Researcher: The target is the C-terminal domain of a MetE-type cobalamin-independent methionine synthase from Pseudomonadota: MKIKTTTIGAYPKPSCTPIGDWFPDAEDQEAKGADKGLLQRWSITDYEENITKAGESAETDFLNAIQEVVDDQVQAGIDIPTDGEVRRENYIYYQCRRITGIDFHTVTHKSVRSGAFEANLPTITGPISLSKPMLAHDYRTAQKFCSNPVKITIPGPMTITDSIADDFYNNGKKLGIDLANALNSEILNLVEAGCKNIQVDEPVFARKT

The starting design is a 64-residue minibinder: DDDDDIVIIFRDDDGEIEIDVRLRDPDIIIFILLDGDVPVKVKPNDDAKVIVINPDSDDEYLIN

Co-folded model of the target and the binder:
């Protein structure tokens, strides 16, 4: 049986990528002495306006970045490459922006259980459903750059619920089911587009007592 | 689209995760990346190919 190789999904963004890391981690901010650096230029609430203003130039830069990432993986001998998630400003928020009911202009300040981290989170304010499917498009564009079968990653419903605030459901089971249904619609779009390798990421289930 | 191809992820009241995979195309592989110790129930149909990946361990396994 032949062993096939793949990457985890994300890949270092090439220098031509029109977006960078817009949300520095807490350790990065701590090292800079609590200055309010890059977060103040683009935020959760103004990201879509700013990326839209970048327009067709940003799309060309994304395509060049995706080609570089796919080529690097194939040249390294990866059997099942990814698009490197280079379009995603945040791998969770990218998917959430495609879903109705998640409001990126209504942010909720939330303290993480660890006590050292607080964040302004997008907020569920209405019923959840898929609104603007995008992953089939992401698959088609990446698949044009190689003959290897491209894998597409998608965050799972629990990863999403752990990363956003909820002002509508107040029922974790019902919310989880509606998110799963919305994400399954993206998965079915990927299947229809010809994608044979689909990855669902549920990296955090640390709901401990 | 076709209701025969489905991936469903729930959380039940006990904190377990149930992943129900029903696929007609045997060439499709669902990769499930997990990071943690939470028990996972994966319910693929006979044709589904599911690979579970945990980056904190060397364990990989095919279910079905």
């Amino acid at each position: 049986m032949k062993i096939k190789t793949t990457t985890i999904g994300a890949y270092p963004k090439p220098s031509c990528t029109p977006i960078g890391d817009w949300f520095p981690d807490a350790e990065d901010q701590e090292a800079k002495g609590a200055d309010k650096g890059l977060l103040q230029r683009w935020s959760i609430t103004d990201y879509e306006e700013n990326i839209t203003k970048a327009g067709e130039s940003a799309e060309t830069d994304f395509l060049n970045a995706i080609q570089e990432v796919v080529d690097d993986q194939v040249q390294a001998g990866i059997d099942i490459p990814t698009d490197g998630e280079v379009r995603r400003e945040n791998y969770i928020y990218y998917q959430c922006r495609r879903i109705t009911g998640i409001d990126f202009h209504t942010v909720t300040h939330k303290s993480v259980r660890s006590g050292a981290f607080e964040a302004n989170l997008p907020t569920i304010t209405g019923p959840i459903s898929l609104s603007k499917p995008m992953l089939a498009h992401d698959y088609r564009t990446a698949q044009k750059f190689c003959s290897n079968p491209v894998k597409i990653t998608i965050p799972g419903p629990m990863t999403i619920t752990d990363s956003i605030a909820d002002d509508f459901y107040n029922n974790g089971k019902k919310l989880g089911i509606d998110l799963a249904n919305a994400l399954n619609s993206e998965i079915l779009n990927l299947v229809e587009a010809g994608c044979k390798n689909i990855q669902v990421d549920e990296p955090v289930f640390a709901r401990k007592t | 689209d076709d209701d025969d191809d489905i991936v469903i992820i729930f959380r039940d009241d006990d904190g377990e995760i149930e992943i129900d995979v029903r696929l007609r195309d045997p060439d499709i592989i669902i990769f499930i990346l997990l990071d943690g110790d939470v028990p996972v129930k994966v319910k693929p149909n006979d044709d589904a190919k599911v690979i579970v990946i945990n980056p904190d361990s060397d364990d990989e396994y095919l279910i079905n």

How does it sit?

Modeller: Its third strand pairs with a target strand, with binder I29, F31 and L33 making backbone hydrogen bonds along target K196 to E202. Binder V7 meets N184 and I187 on a target helix, binder I17 rests against target M158, and binder D25 forms a salt bridge with target K196. The structures and all the effects we discuss are computed predictions about the interface, not measurements.

Researcher: What happens with V7S/V38W/P55F?

Modeller: It scores far below the start, which stays the working design. No reliable placement emerges. Serine gives up the nonpolar surface that V7 sets against target I187, while the other swaps add aromatics to loops with no stable target contact. Any of them could be responsible.

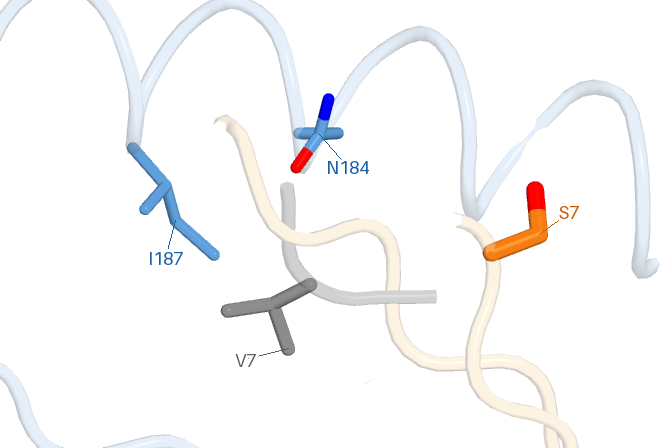
V7S near target N184 and I187, with the variant overlaid on the earlier pose, the old side chain gray, the new one orange and target residues blue. These views use one predicted model apiece and draw its polar contacts as dashes; the text goes by what most predictions agree on, which may be fewer bonds.

Researcher: And D27Q/V38Q/P55D?

Modeller: It scores level with the start and is not kept. The binder shifts, but the new side chains only graze the target: Q27 at K196, as the aspartate did, Q38 at F205 and D55 at the target's I8. These loop positions seem to tolerate polar residues.

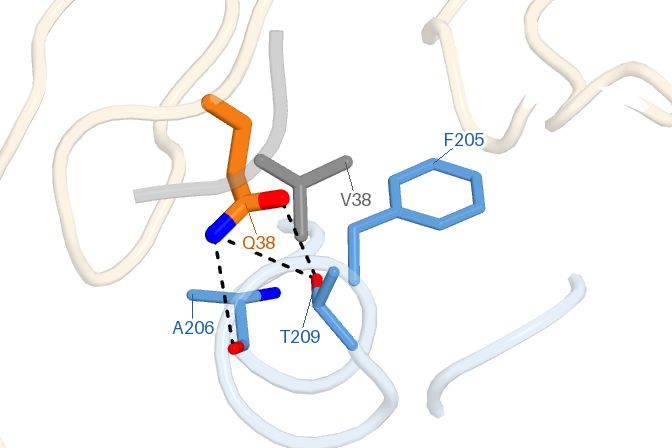
V38Q near target F205, A206 and T209, with the old binder overlaid on the new pose.

Researcher: What about I8F/I29T/L33V?

Modeller: By the model, this is more likely to bind, and it becomes the working design. Binder position 8, previously without a lasting contact, now lays a ring against target A180 and N181. Binder F10 gains target I177, though binder I17 loses target M158. T29 and V33 retain the backbone pairing, with the smaller V33 touching target Q199 instead of I8, D201 and P203. Threonine and valine both suit strands, and the added helix contact may help, but no swap is isolated.

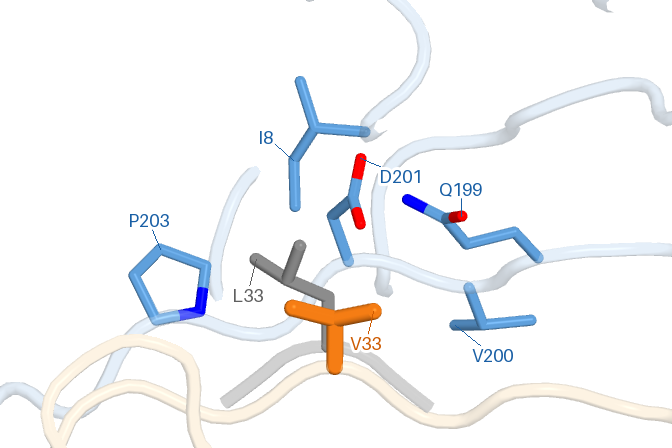
L33V with target I8, Q199, V200, D201 and P203.

Researcher: How does D13E/L23F fare?

Modeller: It scores below the working design and is dropped. Binder F23 spreads over target I187, L188 and V191, where leucine reached just V191, and binder I17 regains target M158. E13 loses the aspartate's faint touch on target K173. The contacts don't readily explain the decline.

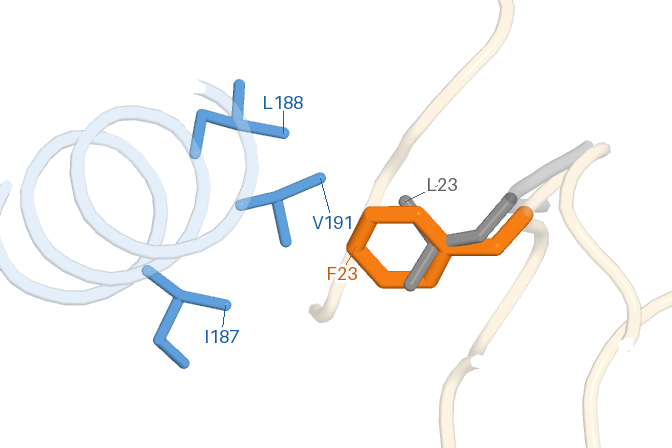
L23F beside target I187, L188 and V191.

Researcher: What does D5I/D27E/I30L do?

Modeller: The model makes it much less likely to bind. Binder position 5, which only skimmed target L188, now covers I187, L188 and V191 and hydrogen bonds to N184 through its backbone. Binder E27 gains a salt bridge to target K196, and L30 keeps the contact with target I198. However, binder V7, F8 and F10 lose target I187, N181 and G176, respectively. I5 may be taking V7's place and pulling the first strand out of position.

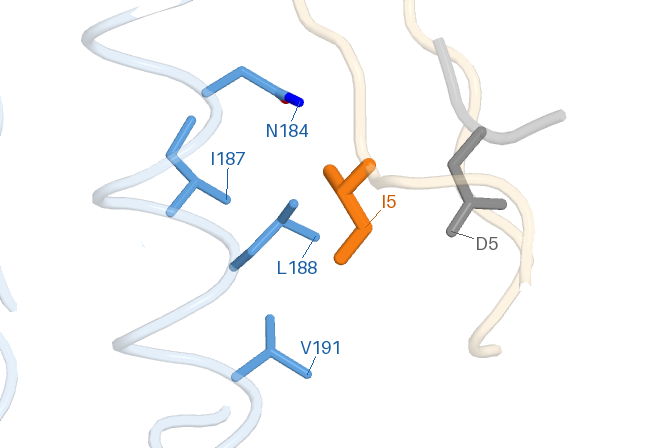
D5I at target N184, I187, L188 and V191, with the old binder overlaid on the new pose.

Researcher: And F10I/T29P/V33G?

Modeller: That scores far below the working design, with no dependable binding arrangement. Binder F10 had covered target G176, I177 and A180, while T29 and V33 paired with the target strand. Proline has no backbone NH to donate and glycine makes strands floppy, so disrupted pairing is a plausible cause.

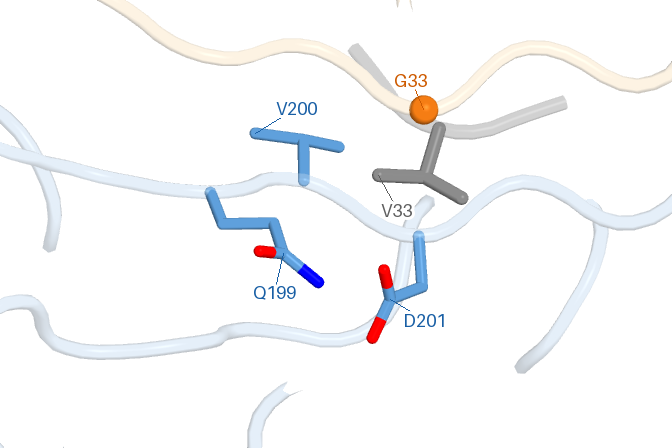
V33G near target Q199, V200 and D201, with the variant overlaid on the earlier pose.

Researcher: What comes of V7L/D13E/T29P?

Modeller: It too is far less likely to bind, by the model, and its placement is uncertain. Leucine changes the shape that met target I187, and glutamate lengthens the side chain near target K173. Proline at binder position 29 is shared with the previous step, which strengthens the suspicion without proving it.

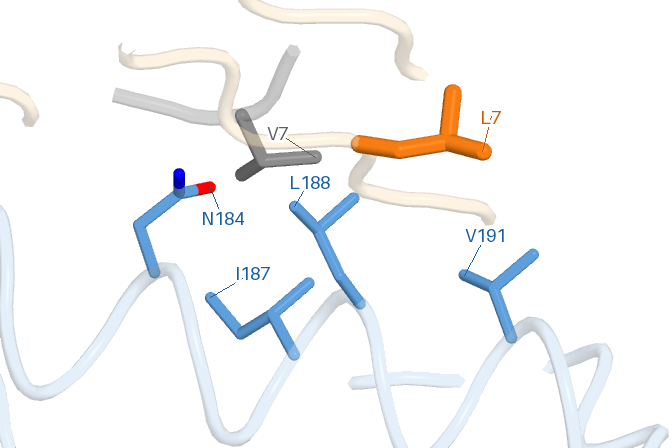
V7L with target N184, I187, L188 and V191.

Researcher: How about F8T/D27E/D35E?

Modeller: This scores above the working design and replaces it. Binder E35 keeps the contact with target P203 and adds A206, including a backbone hydrogen bond that may extend the pairing. The longer E27 rests against target K196, which aspartate only brushed. Binder T8 trades target A180 and N181 for N184, so a large ring is apparently not essential there. The gain belongs to the swaps as a set.

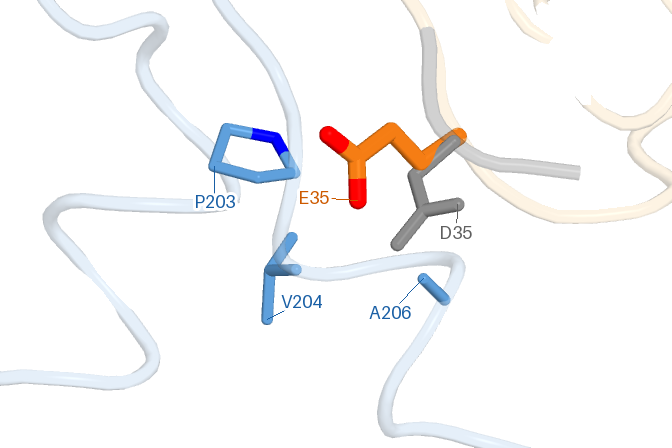
D35E beside target P203, V204 and A206.

Researcher: What happens with I9L/L23I/D25E?

Modeller: It scores far below the new working design. Binder position 9 moves from target V200 to F205, position 23 loosens its hold on target V191, and E25 loses the salt bridge to target K196. Binder T8 and E35 also lose their packing against target N184 and A206, and binder D13 loses a salt bridge to target K173. These conservative swaps preserve charge and greasiness, so shape and reach probably matter.

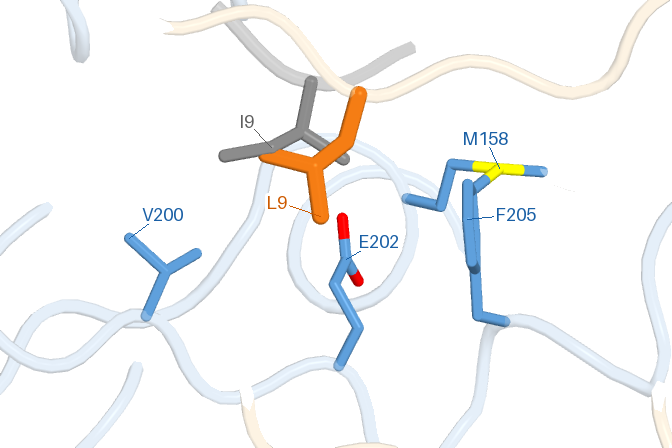
I9L among target M158, V200, E202 and F205.

Researcher: And I28E/I30M?

Modeller: Binding is much less likely, by the model, which cannot settle on a complex. Binder I28 had leaned on target V191 and K196, and I30 on target I198. A charge against that largely nonpolar patch could be costly, and flexible methionine may support the strand less well than isoleucine.

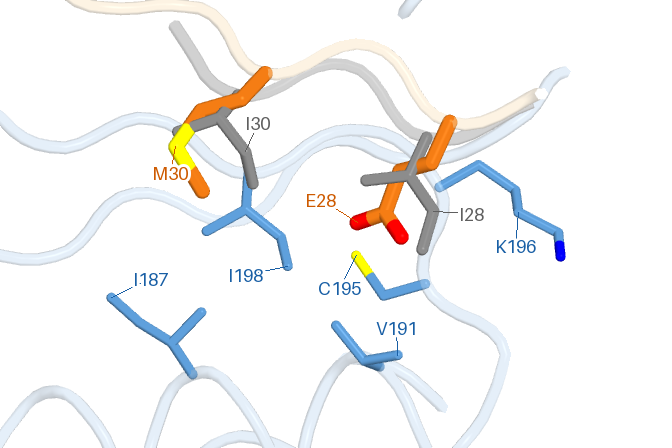
I28E/I30M near target I187, V191, C195, K196 and I198, with the variant overlaid on the earlier pose.

Researcher: What about R11W/D25Q?

Modeller: The pair scores below the working design. Binder W11 keeps arginine's contact with target F205 and adds M158. Neutral Q25, though, cannot form the salt bridge with target K196 and merely grazes V191. Losing that bridge may outweigh the extra packing.

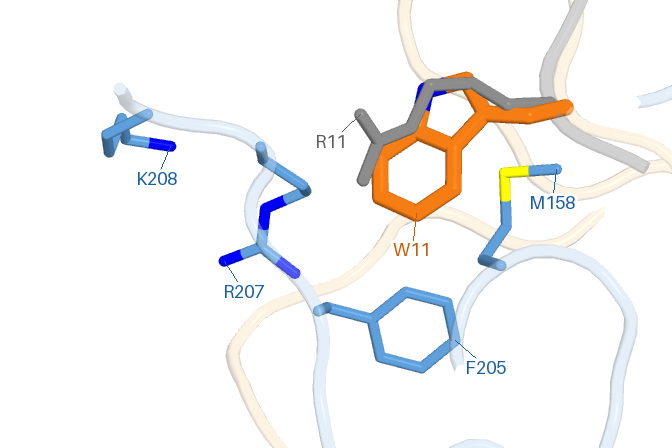
R11W with target M158, F205, R207 and K208.

Researcher: How does I17K/I32K/G36I do?

Modeller: It falls far below the working design, and no trustworthy pose results. Binder I17 had nestled against target M158 and F205, and I32 lightly touched target V200, so both lysines bring charge to nonpolar surroundings. Isoleucine also restricts a loop glycine near target F205 and A206. Each is a possible cause.

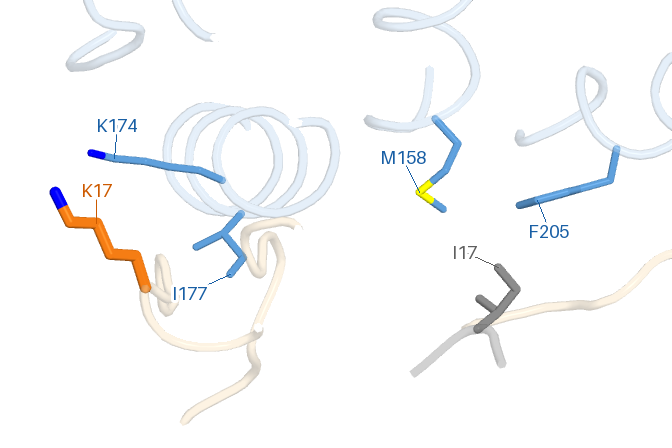
I17K near target M158, K174, I177 and F205, with the variant overlaid on the earlier pose.

Researcher: And V7I/I28R/F31W?

Modeller: The model finds it far less likely to bind and gives no clear placement. Binder F31 had fitted against target K151, N197 and Q199 in the middle of the paired strand, where tryptophan may be too bulky. Arginine again puts a charge at binder position 28, beside target V191, and isoleucine enlarges the side chain facing target I187.

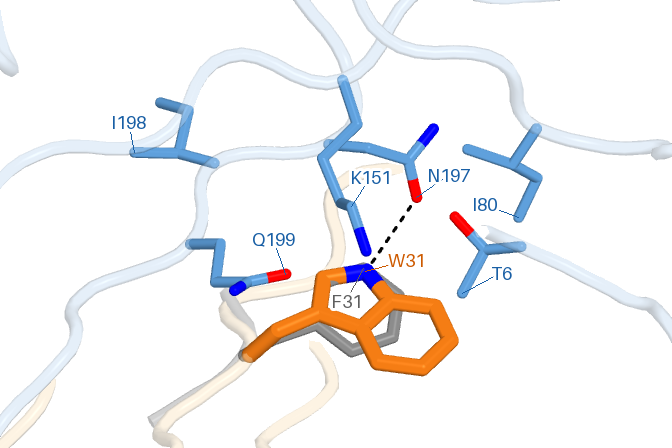
F31W among target T6, I80, K151, N197, I198 and Q199.

Researcher: What does R11P/D25N/E27R give?

Modeller: It scores far below the working design. Binder P11 touches target M158 instead of F205 and may distort the first strand, where T8 loses target N184. N25 gives up the salt bridge to target K196, and R27 still contacts that lysine but now with a like charge. Removing both acids there probably hurts.

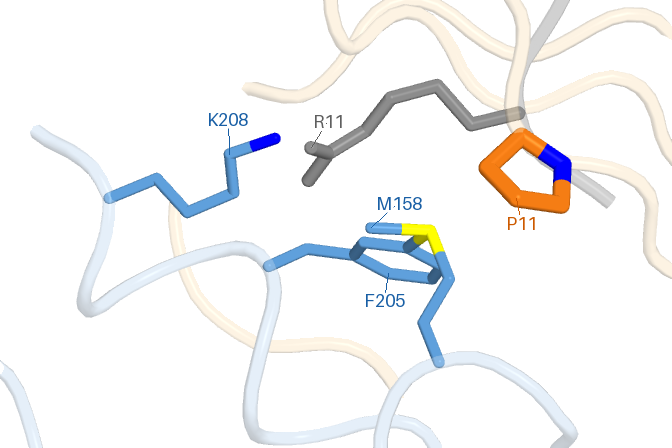
R11P with target M158, F205 and K208.

Researcher: What about I6L/F10I?

Modeller: It scores above the working design and takes its place. Binder L6 skims target N184 and L188, just as isoleucine did. F10 had by now only glancing contact with target M158, G176 and A180, whereas I10 sits against I177 and A180. The compact, branched side chain may fit this helix better, although it is not tested alone. Its earlier poor showing may therefore reflect the accompanying T29P/V33G.

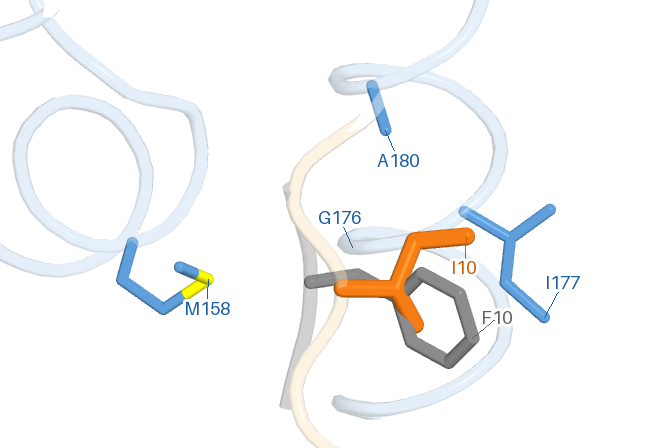
F10I beside target M158, G176, I177 and A180.

Researcher: Which design is best overall?

Modeller: That one, which scores far above the start and has a confidently predicted interface. It carries I6L/I8T/F10I/D27E/I29T/L33V/D35E: DDDDDLVTIIRDDDGEIEIDVRLRDPEITIFIVLEGDVPVKVKPNDDAKVIVINPDSDDEYLIN

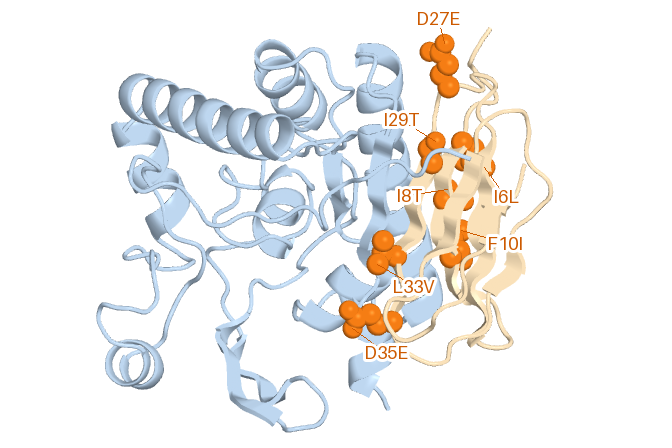
The final complex, with the target pale blue, the binder pale orange and side chains that differ from the start as orange spheres.

Researcher: So what does this target want from a binder?

Modeller: The predictions favor an unbroken edge strand, with binder T29, F31, V33 and E35 making backbone bonds along target K196 to A206. They favor moderately sized, branched nonpolar side chains around it: binder V7 at target I187, I9 at V200, I10 at I177 and A180, I17 at F205, I28 at V191 and I30 at I198. Acids suit the target's lysines, with binder D13 at K173 and D25 and E27 at K196. Every replacement of D25, even glutamate, loses its bridge.

Since the swaps come in groups, the warnings are inferences. The predictions disfavor proline or glycine in the paired strand, charges at binder positions 17, 28 and 32, and extra bulk at 31. A larger hydrophobic contact at one position, as at binder 5, 11 or 23, does not by itself promise stronger predicted binding.